# Designing a nanobody against ribosome-binding factor A

A tyrosine stands out from a strand of bacterial ribosome-binding factor A, in a site it shares with arginines, an acidic loop and a partly hydrophobic helix. The starting nanobody covered this site with its three binding loops (CDRs) and part of its framework. All structures and binding effects here were computed, not measured.

Target sequence: METTRQNKISRLLQKELSEIFLLQTKAMPGILISVSAVRISPDMSIARVYLSVFPSEKAEEMVKNINENMKSIRFELGTRVRHQLRIIPELKFFVDDSLDYIEKIDSLLK

Starting nanobody: QVQLVESGGGMVQPGGSLRLSCAASGFTFDYYFDAWVRRAPGKGPEWVSTIFQVLGPTYYADSVKGRFTISRDNAKNTLYLQMNSLKPEDTALYYCARRVIDFDGDERRIRFYWGQGTQVTVSS

Backbone model:
């Protein structure tokens, strides 16, 4: 179970990372990246960031590229939250494949 | 007890407009997004549109892009789908859905909640 502080930090990171990705994808028509969830480790050293990518067929490649550029993203994050966090966690990005469940609507309606 | 309730469906002529609503209640999850999904007669489910939790970015299926607009009023906990320039092909049962993420320890758990659907019929 996350502590109140972990939850507050996770929600802050979700908000700020969402804005970073929104700005970075403005020049990429037809591409959308959204931060679906953030899970921070108990010692706050690592944040696992789950990303929804549209179109979904580009998700794995995009997340791989995002992980390869983690340091740049973390730097930008740091400039946004430096007055709220003393230590910025390392970021690890994962694909959120939740849209695959939409095809199961019949089983969920029963 | 979580609940999604759709409304606003009906019969409309081609070229007409309808606004669907989806009232959400009982949700206490930290992470979610909302979507509209439709099921036309004799066909499987078709994703229509998604609106994300933070900043509200939206994404649309090509078949509705430019004609439909998804939105959310967080104060009223209500999701909307504005449907303009309706075509007979838009005839379907429209569902709202909320996908939530919950964590059990470090394990990420995904759950979908669906409403009962609201019927949209586009015909002369």
């Amino acid at each position: 179970m996350e502590t109140t502080r972990q939850n507050k930090i996770s929600r802050l990171l979700q908000k700020e990372l969402s804005e970073i990705f929104l700005l970075q994808t403005k020049a990429m028509p037809g591409i959308l990246i959204s931060v679906s969830a953030v899970r921070i480790s108990p010692d706050m050293s690592i944040a696992r960031v789950y990303l929804s990518v549209f179109p979904s067929e580009k998700a794995e490649e995009m997340v791989k590229n995002i992980n390869e550029n983690m340091k740049s993203i973390r730097f930008e994050l740091g400039t946004r939250v430096r007055h709220q966090l003393r230590i910025i966690p390392e970021l690890k990005f994962f694909v959120d494949d939740s849209l695959d469940y939409i095809e199961k609507i019949d089983s969920l309606l029963k | 007890q979580v609940q999604l309730v759709e409304s606003g469906g009906g019969m409309v002529q081609p070229g007409g407009s309808l606004r669907l609503s989806c009232a959400a209640s009982g949700f206490t999850f930290d992470y979610y997004f909302d979507a509209w999904v439709r099921r036309a007669p004799g066909k499987g489910p078709e994703w229509v549109s998604t609106i994300f939790q933070v900043l509200g970015p939206t994404y649309y299926a090509d078949s509705v892009k430019g004609r439909f607009t998804i939105s959310r009023d967080n104060a009223k906990n209500t999701l909307y789908l504005q449907m303009n320039s309706l075509k007979p092909e838009d005839t379907a049962l429209y569902y709202c859905a909320r996908r939530v993420i919950d964590f059990d320890g470090d394990e990420r758990r995904i759950r979908f909640y669906w409403g009962q659907g609201t019927q949209v019929t586009v015909s002369s």

Numbering runs sequentially along each chain, not by an antibody scheme. Each trial was made from, and compared with, the best design so far, called the parent sequence.

Trial 1. The V54W/F103E/D106P mutation was predicted to compromise affinity severely. Binder Val54 had touched target Gln14 and Ser18, Phe103 had rested on target Ala37, Arg39 and Tyr50, and Asp106 had paired with target Arg48. No reliable pose emerged, and no single replacement could be blamed.

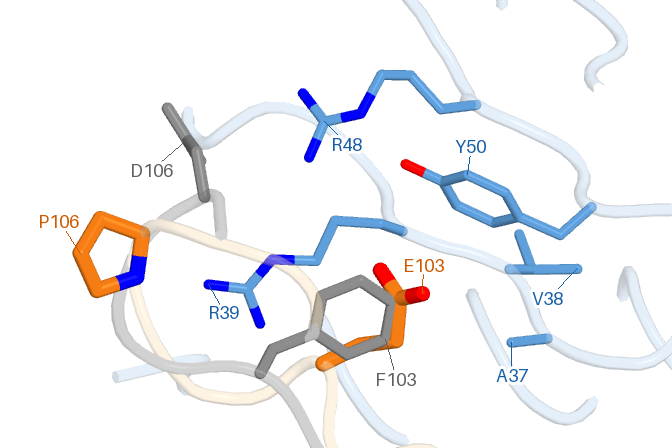
F103E/D106P overlaid on the parent pose, with old side chains gray, new ones orange, and target residues including Arg39, Arg48 and Tyr50 blue. Dashes in these pictures mark polar contacts in a single prediction; some don't hold up in repeat predictions, and the text doesn't count them.

Trial 2. Following D30E/I101F/F103D, the modelled complex was far less stable. Binder Asp30 had paired with target Arg11, and Ile101 had lain against target Ser36 and Ala37. The variant could not be placed confidently, though another acid at binder position 103 suggested that hydrophobic packing mattered there.

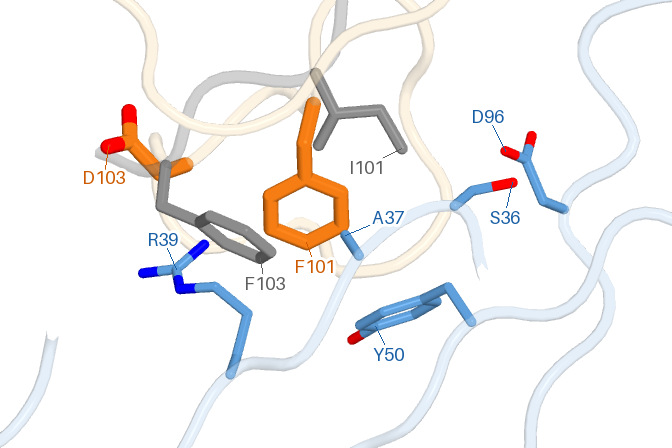
I101F/F103D beside target Ser36, Ala37, Arg39 and Tyr50.

Trial 3. The Y31A/R108Y variant looked, in prediction, like a far worse binder than the parent sequence. It removed a CDR1 ring lying on target Arg11, Gln14 and Ala37, and a CDR3 charge paired with target Asp96. Either loss could have mattered; the new pose was uncertain.

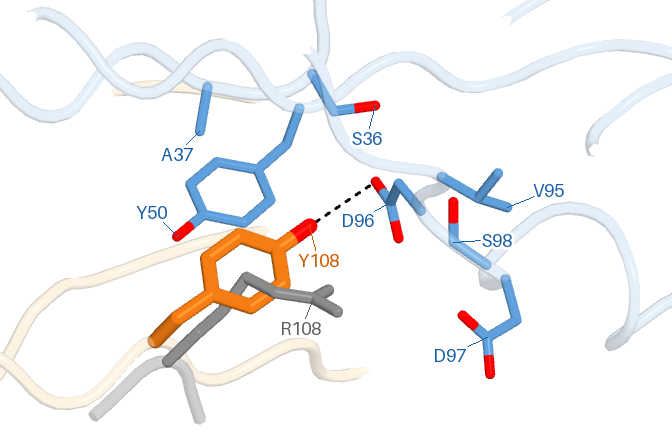
R108Y near target Tyr50 and Asp96.

Trial 4. Against the target, P57W/I101W/F103I made for a much worse predicted binder. Binder Pro57 had touched target Leu32, while Ile101 and Phe103 had shared target Ala37. The tryptophans may have crowded these strands, but no dependable pose confirmed it.

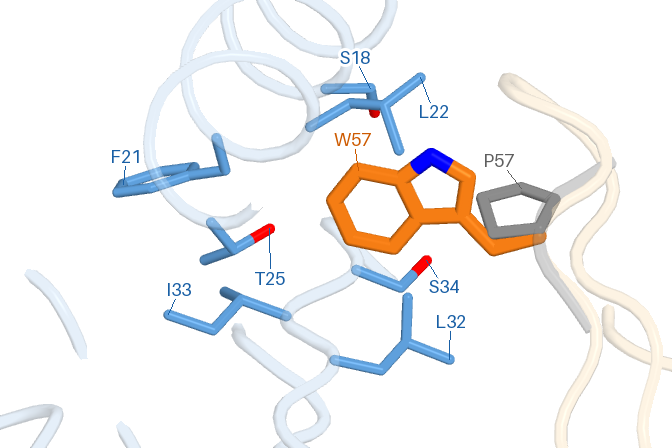
P57W overlaid on the parent pose, near target Leu22 and Leu32.

Trial 5. The Y31F mutant was expected to bind about as well as the parent sequence, which was retained. Without its hydroxyl, the binder's ring lost a hydrogen bond to the backbone of target Val38 but packed against Gln14, Ala37 and Val38. The hydroxyl therefore seemed dispensable.

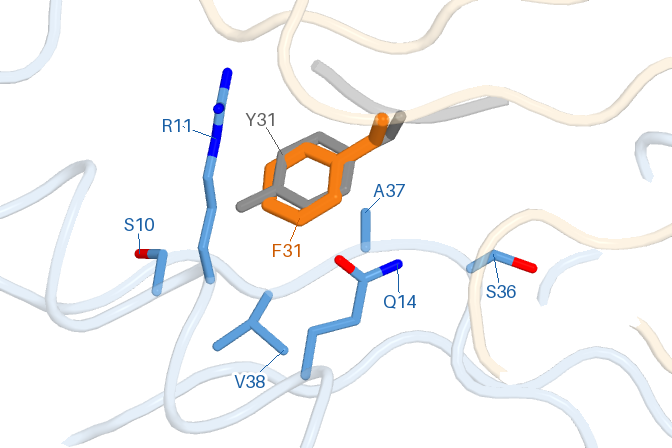
Y31F among target Arg11, Gln14, Ala37 and Val38.

Trial 6. The computed outcome of D30E/Y31F for target engagement was an improvement, and it became the parent sequence. The longer binder Glu30 kept the salt bridge to target Arg11 and reached Asn7. Elsewhere, binder Trp47 and Thr50 gained hydrogen bonds to target Tyr101. Since Y31F alone was neutral, the gain probably came from D30E or the pairing.

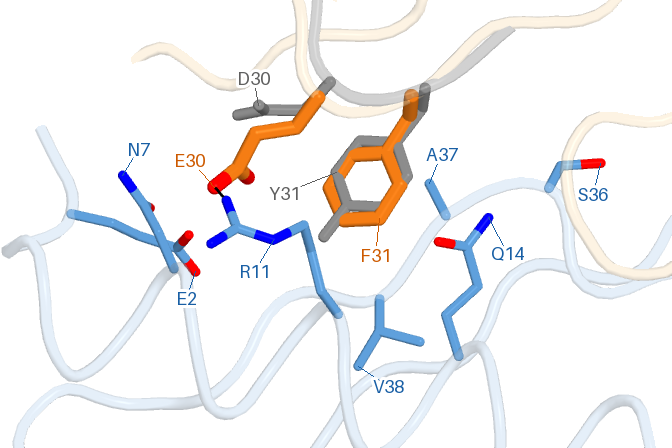
D30E/Y31F beside target Asn7, Arg11, Gln14 and Val38.

Trial 7. The E30Q/G105W mutation sharply compromised predicted affinity. Binder Gln30 still touched target Asn7 but could not form a salt bridge with Arg11, while binder Trp105 kept the backbone hydrogen bond to target Arg39. Losing the charge, or glycine's backbone freedom, may have been responsible.

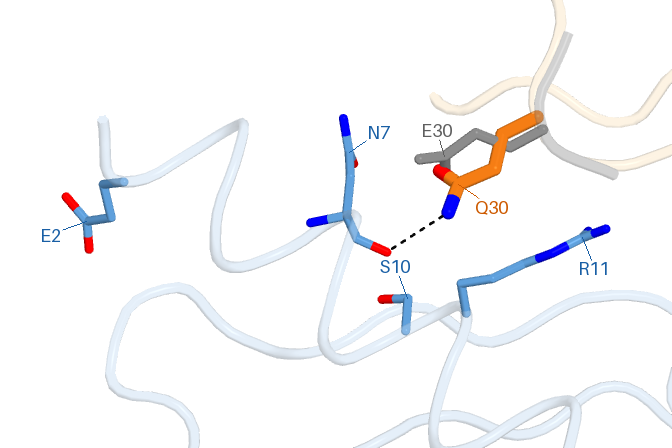
E30Q near target Asn7 and Arg11.

Trial 8. Following F33Q/I110E, the modelled complex was more stable, and both replacements were kept. Binder Gln33 exchanged ring packing on target Tyr101 for a hydrogen bond to the backbone of target Ser36. Binder Ile110 had only grazed the acidic loop, whereas Glu110 formed a salt bridge with target Lys104. Either polar contact could have helped.

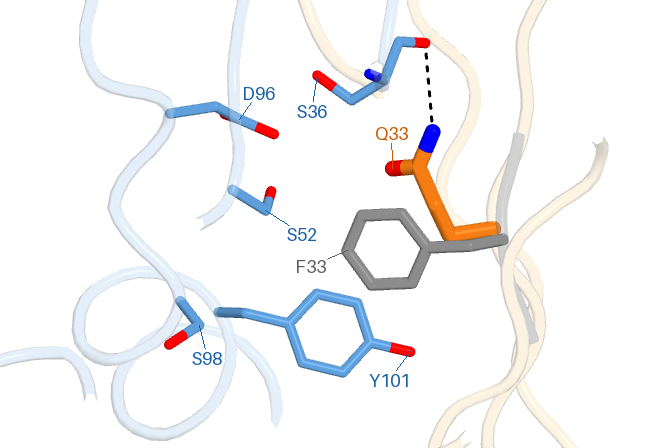
F33Q with target Ser36, Ser98 and Tyr101.

Trial 9. The F29L/R108P/F112E variant looked like a far worse binder in prediction, with no trustworthy pose. Binder Phe29 had made no steady target contact, but Arg108 had paired with target Asp96, and Phe112 had covered target Tyr101, Lys104 and Leu108. Glutamate plausibly suited that largely hydrophobic patch poorly, though its effect was not isolated.

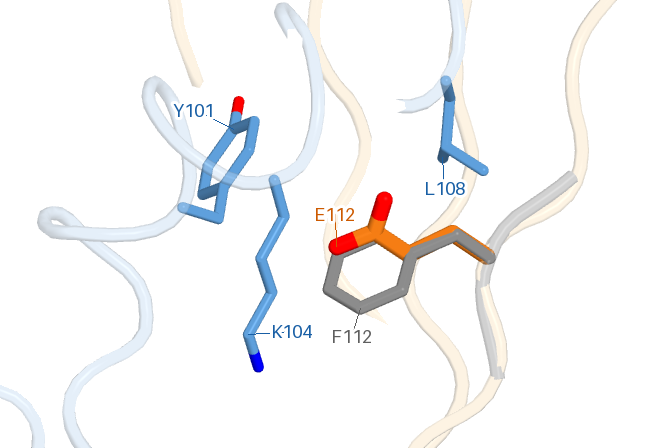
F112E beside target Tyr101, Lys104 and Leu108.

Trial 10. Against the target, R99K made for a far worse predicted binder. Binder Arg99 had formed a salt bridge with target Asp96 and leaned on Tyr101. Lysine kept the charge yet gave no reliable pose, suggesting that arginine's reach or its flat, hydrogen-bonding guanidinium group was needed.

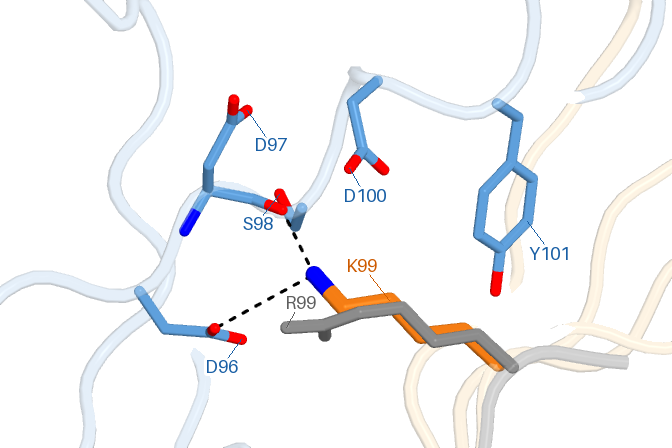
R99K near target Asp96, Asp100 and Tyr101.

Trial 11. The R99M/R108Y mutant was expected to bind far less avidly than the parent sequence. Both binder arginines had paired with target Asp96, which neutral side chains cannot do by charge. The variant's placement was uncertain, but the loss fitted a preference for arginine at this loop.

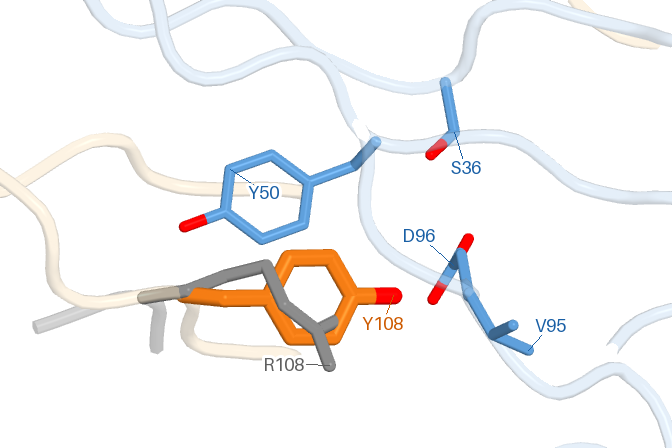
R108Y overlaid on the parent pose, beside target Tyr50 and Asp96.

Trial 12. The computed outcome of F31N/T58A for target engagement was a loss. Binder Phe31 had spanned target Ser10, Arg11, Gln14, Ala37 and Val38, whereas the small, polar Asn31 reached only Ala37. Binder Gln53 also lost its hydrogen bond to target Gln14. Binder Thr58 had scarcely brushed target Leu32, so the missing ring seemed the likelier cause.

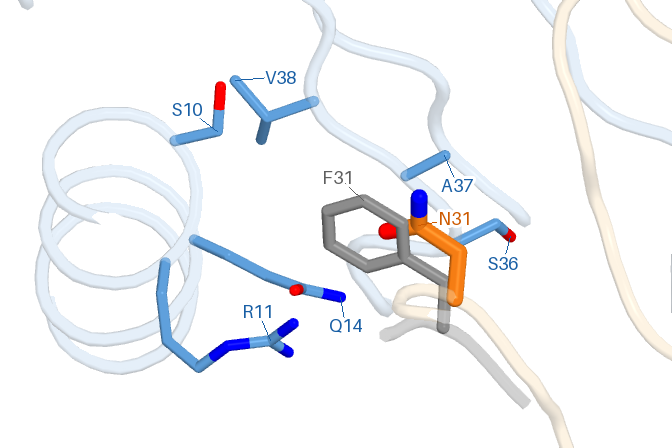
F31N among target Arg11, Gln14, Ala37 and Val38.

Trial 13. The F31S/Q53H/R108G mutation was predicted to compromise affinity heavily. It removed the same binder ring, the glutamine bonded to target Gln14, and the arginine that met target Tyr50 and Asp96. No convincing pose remained, and the effects could not be separated.

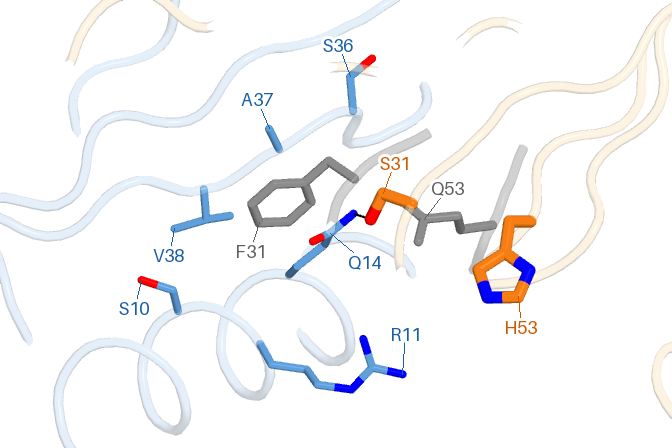
F31S/Q53H near target Arg11, Gln14 and Ala37.

Trial 14. Following E30D/Y59W/F112L, the modelled complex was more stable, giving a new parent sequence. Binder Asp30 restored a salt bridge to target Arg11 that Glu30 had by then lost. Binder Trp59 gave up a hydrogen bond to target Ser34 but spread its larger ring over Gly30 as well as Leu32 and Phe54. Binder Leu112, still hydrophobic, met target Tyr101 and Ile105. Broader packing may have helped, but the credit belonged to the set.

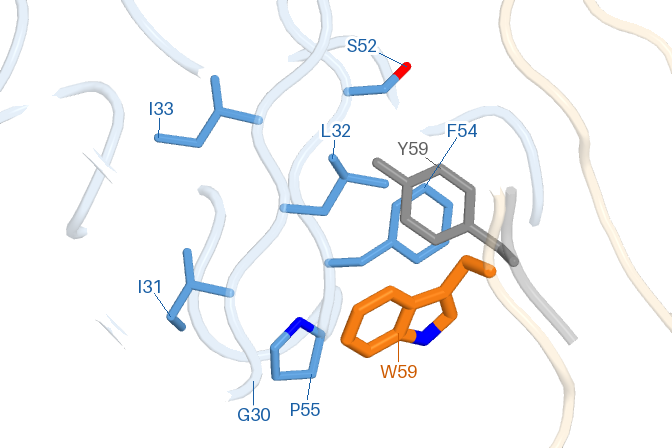
Y59W beside target Gly30, Leu32 and Phe54.

Trial 15. The E110T variant looked like a better binder in prediction and was carried forward. In the parent sequence, binder Glu110 had come to sit near the like charge of target Asp96. Neutral Thr110 only skimmed target Asp100, while binder Arg99 gained a salt bridge to that residue and a hydrogen bond to the backbone of target Asp97. Relief of repulsion was the likely explanation.

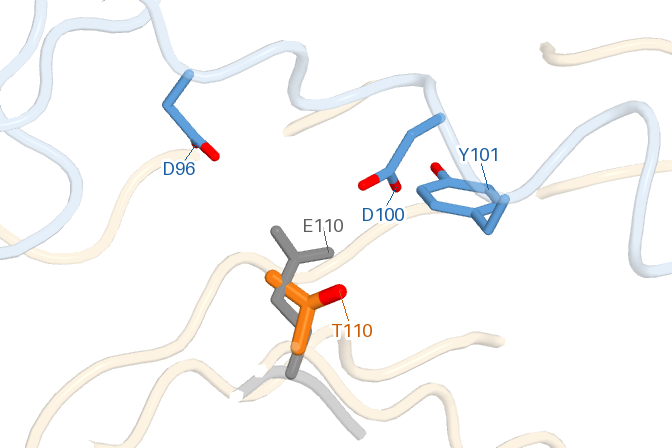
E110T near target Asp96, Asp100 and Tyr101.

Trial 16. Against the target, F31Y/I101K made for a much worse predicted binder, without a dependable pose. Tyrosine and phenylalanine had earlier been about equivalent at binder position 31. Suspicion therefore fell on binder Lys101, which put a charge where isoleucine had packed against target Ser36 and Ala37.

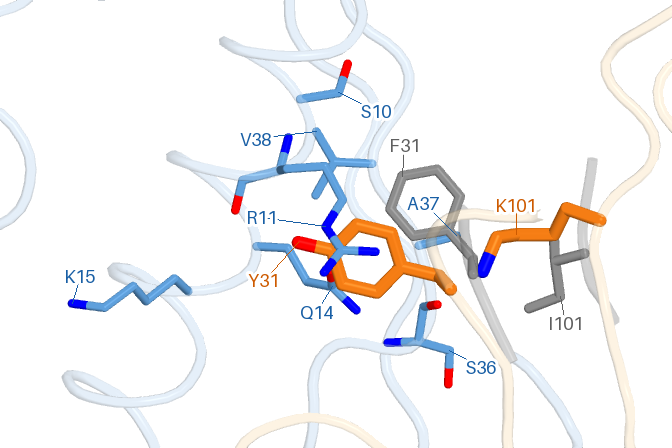
F31Y/I101K overlaid on the parent pose, with target Arg11, Gln14, Ser36 and Ala37.

Trial 17. The W59Y/R108P mutant was expected to bind less avidly than the parent sequence. Binder Tyr59 no longer reached target Gly30, and Pro108 still touched target Tyr50 but lost the salt bridge to Asp96. Either loss may have outweighed the new contacts that binder Asp106 made with target Arg48 and Tyr50.

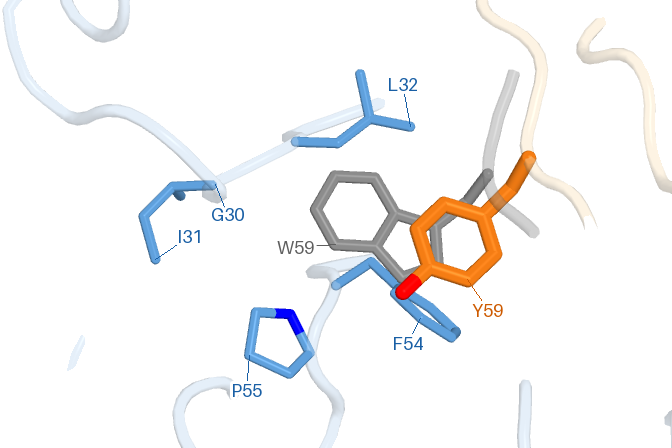
W59Y beside target Gly30, Leu32 and Phe54.

The best design came from trial 15. It carried Y31F/F33Q/Y59W/I110T/F112L relative to the start and was predicted to bind far better, with a confidently modelled interface.

Final nanobody: QVQLVESGGGMVQPGGSLRLSCAASGFTFDFYQDAWVRRAPGKGPEWVSTIFQVLGPTWYADSVKGRFTISRDNAKNTLYLQMNSLKPEDTALYYCARRVIDFDGDERRTRLYWGQGTQVTVSS

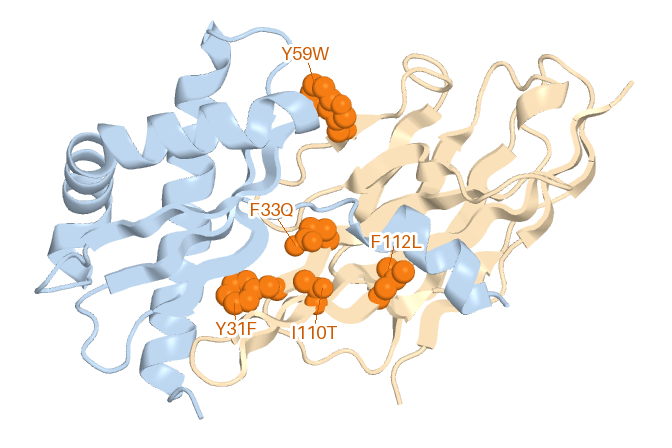
The whole final complex, with the target pale blue, the binder pale orange, and side chains that differ from the start as orange spheres.

For this target, the predictions favored arginines at binder positions 99 and 108, facing the acidic loop around target Asp96. The evidence was clearest at 99, where even lysine fared badly. They also favored an aromatic ring at binder position 31, between the target's helix and strand, and neutral threonine over glutamate at 110 once that position lay near the acidic loop.

Combined replacements gave less direct support for an acid at binder position 30 near target Arg11, tryptophan at 59 over target Leu32 and Phe54, binder Ile101 and Phe103 on the strands, and a hydrophobic residue at 112. Binder Phe52 and the framework residues Trp47 and Trp114 also packed into the interface but were never varied. The predictions disfavored designs with small side chains at binder position 31, charges at 101, 103 or 112, tryptophan at 57, 101 or 105, or the loss of either Arg99 or Arg108.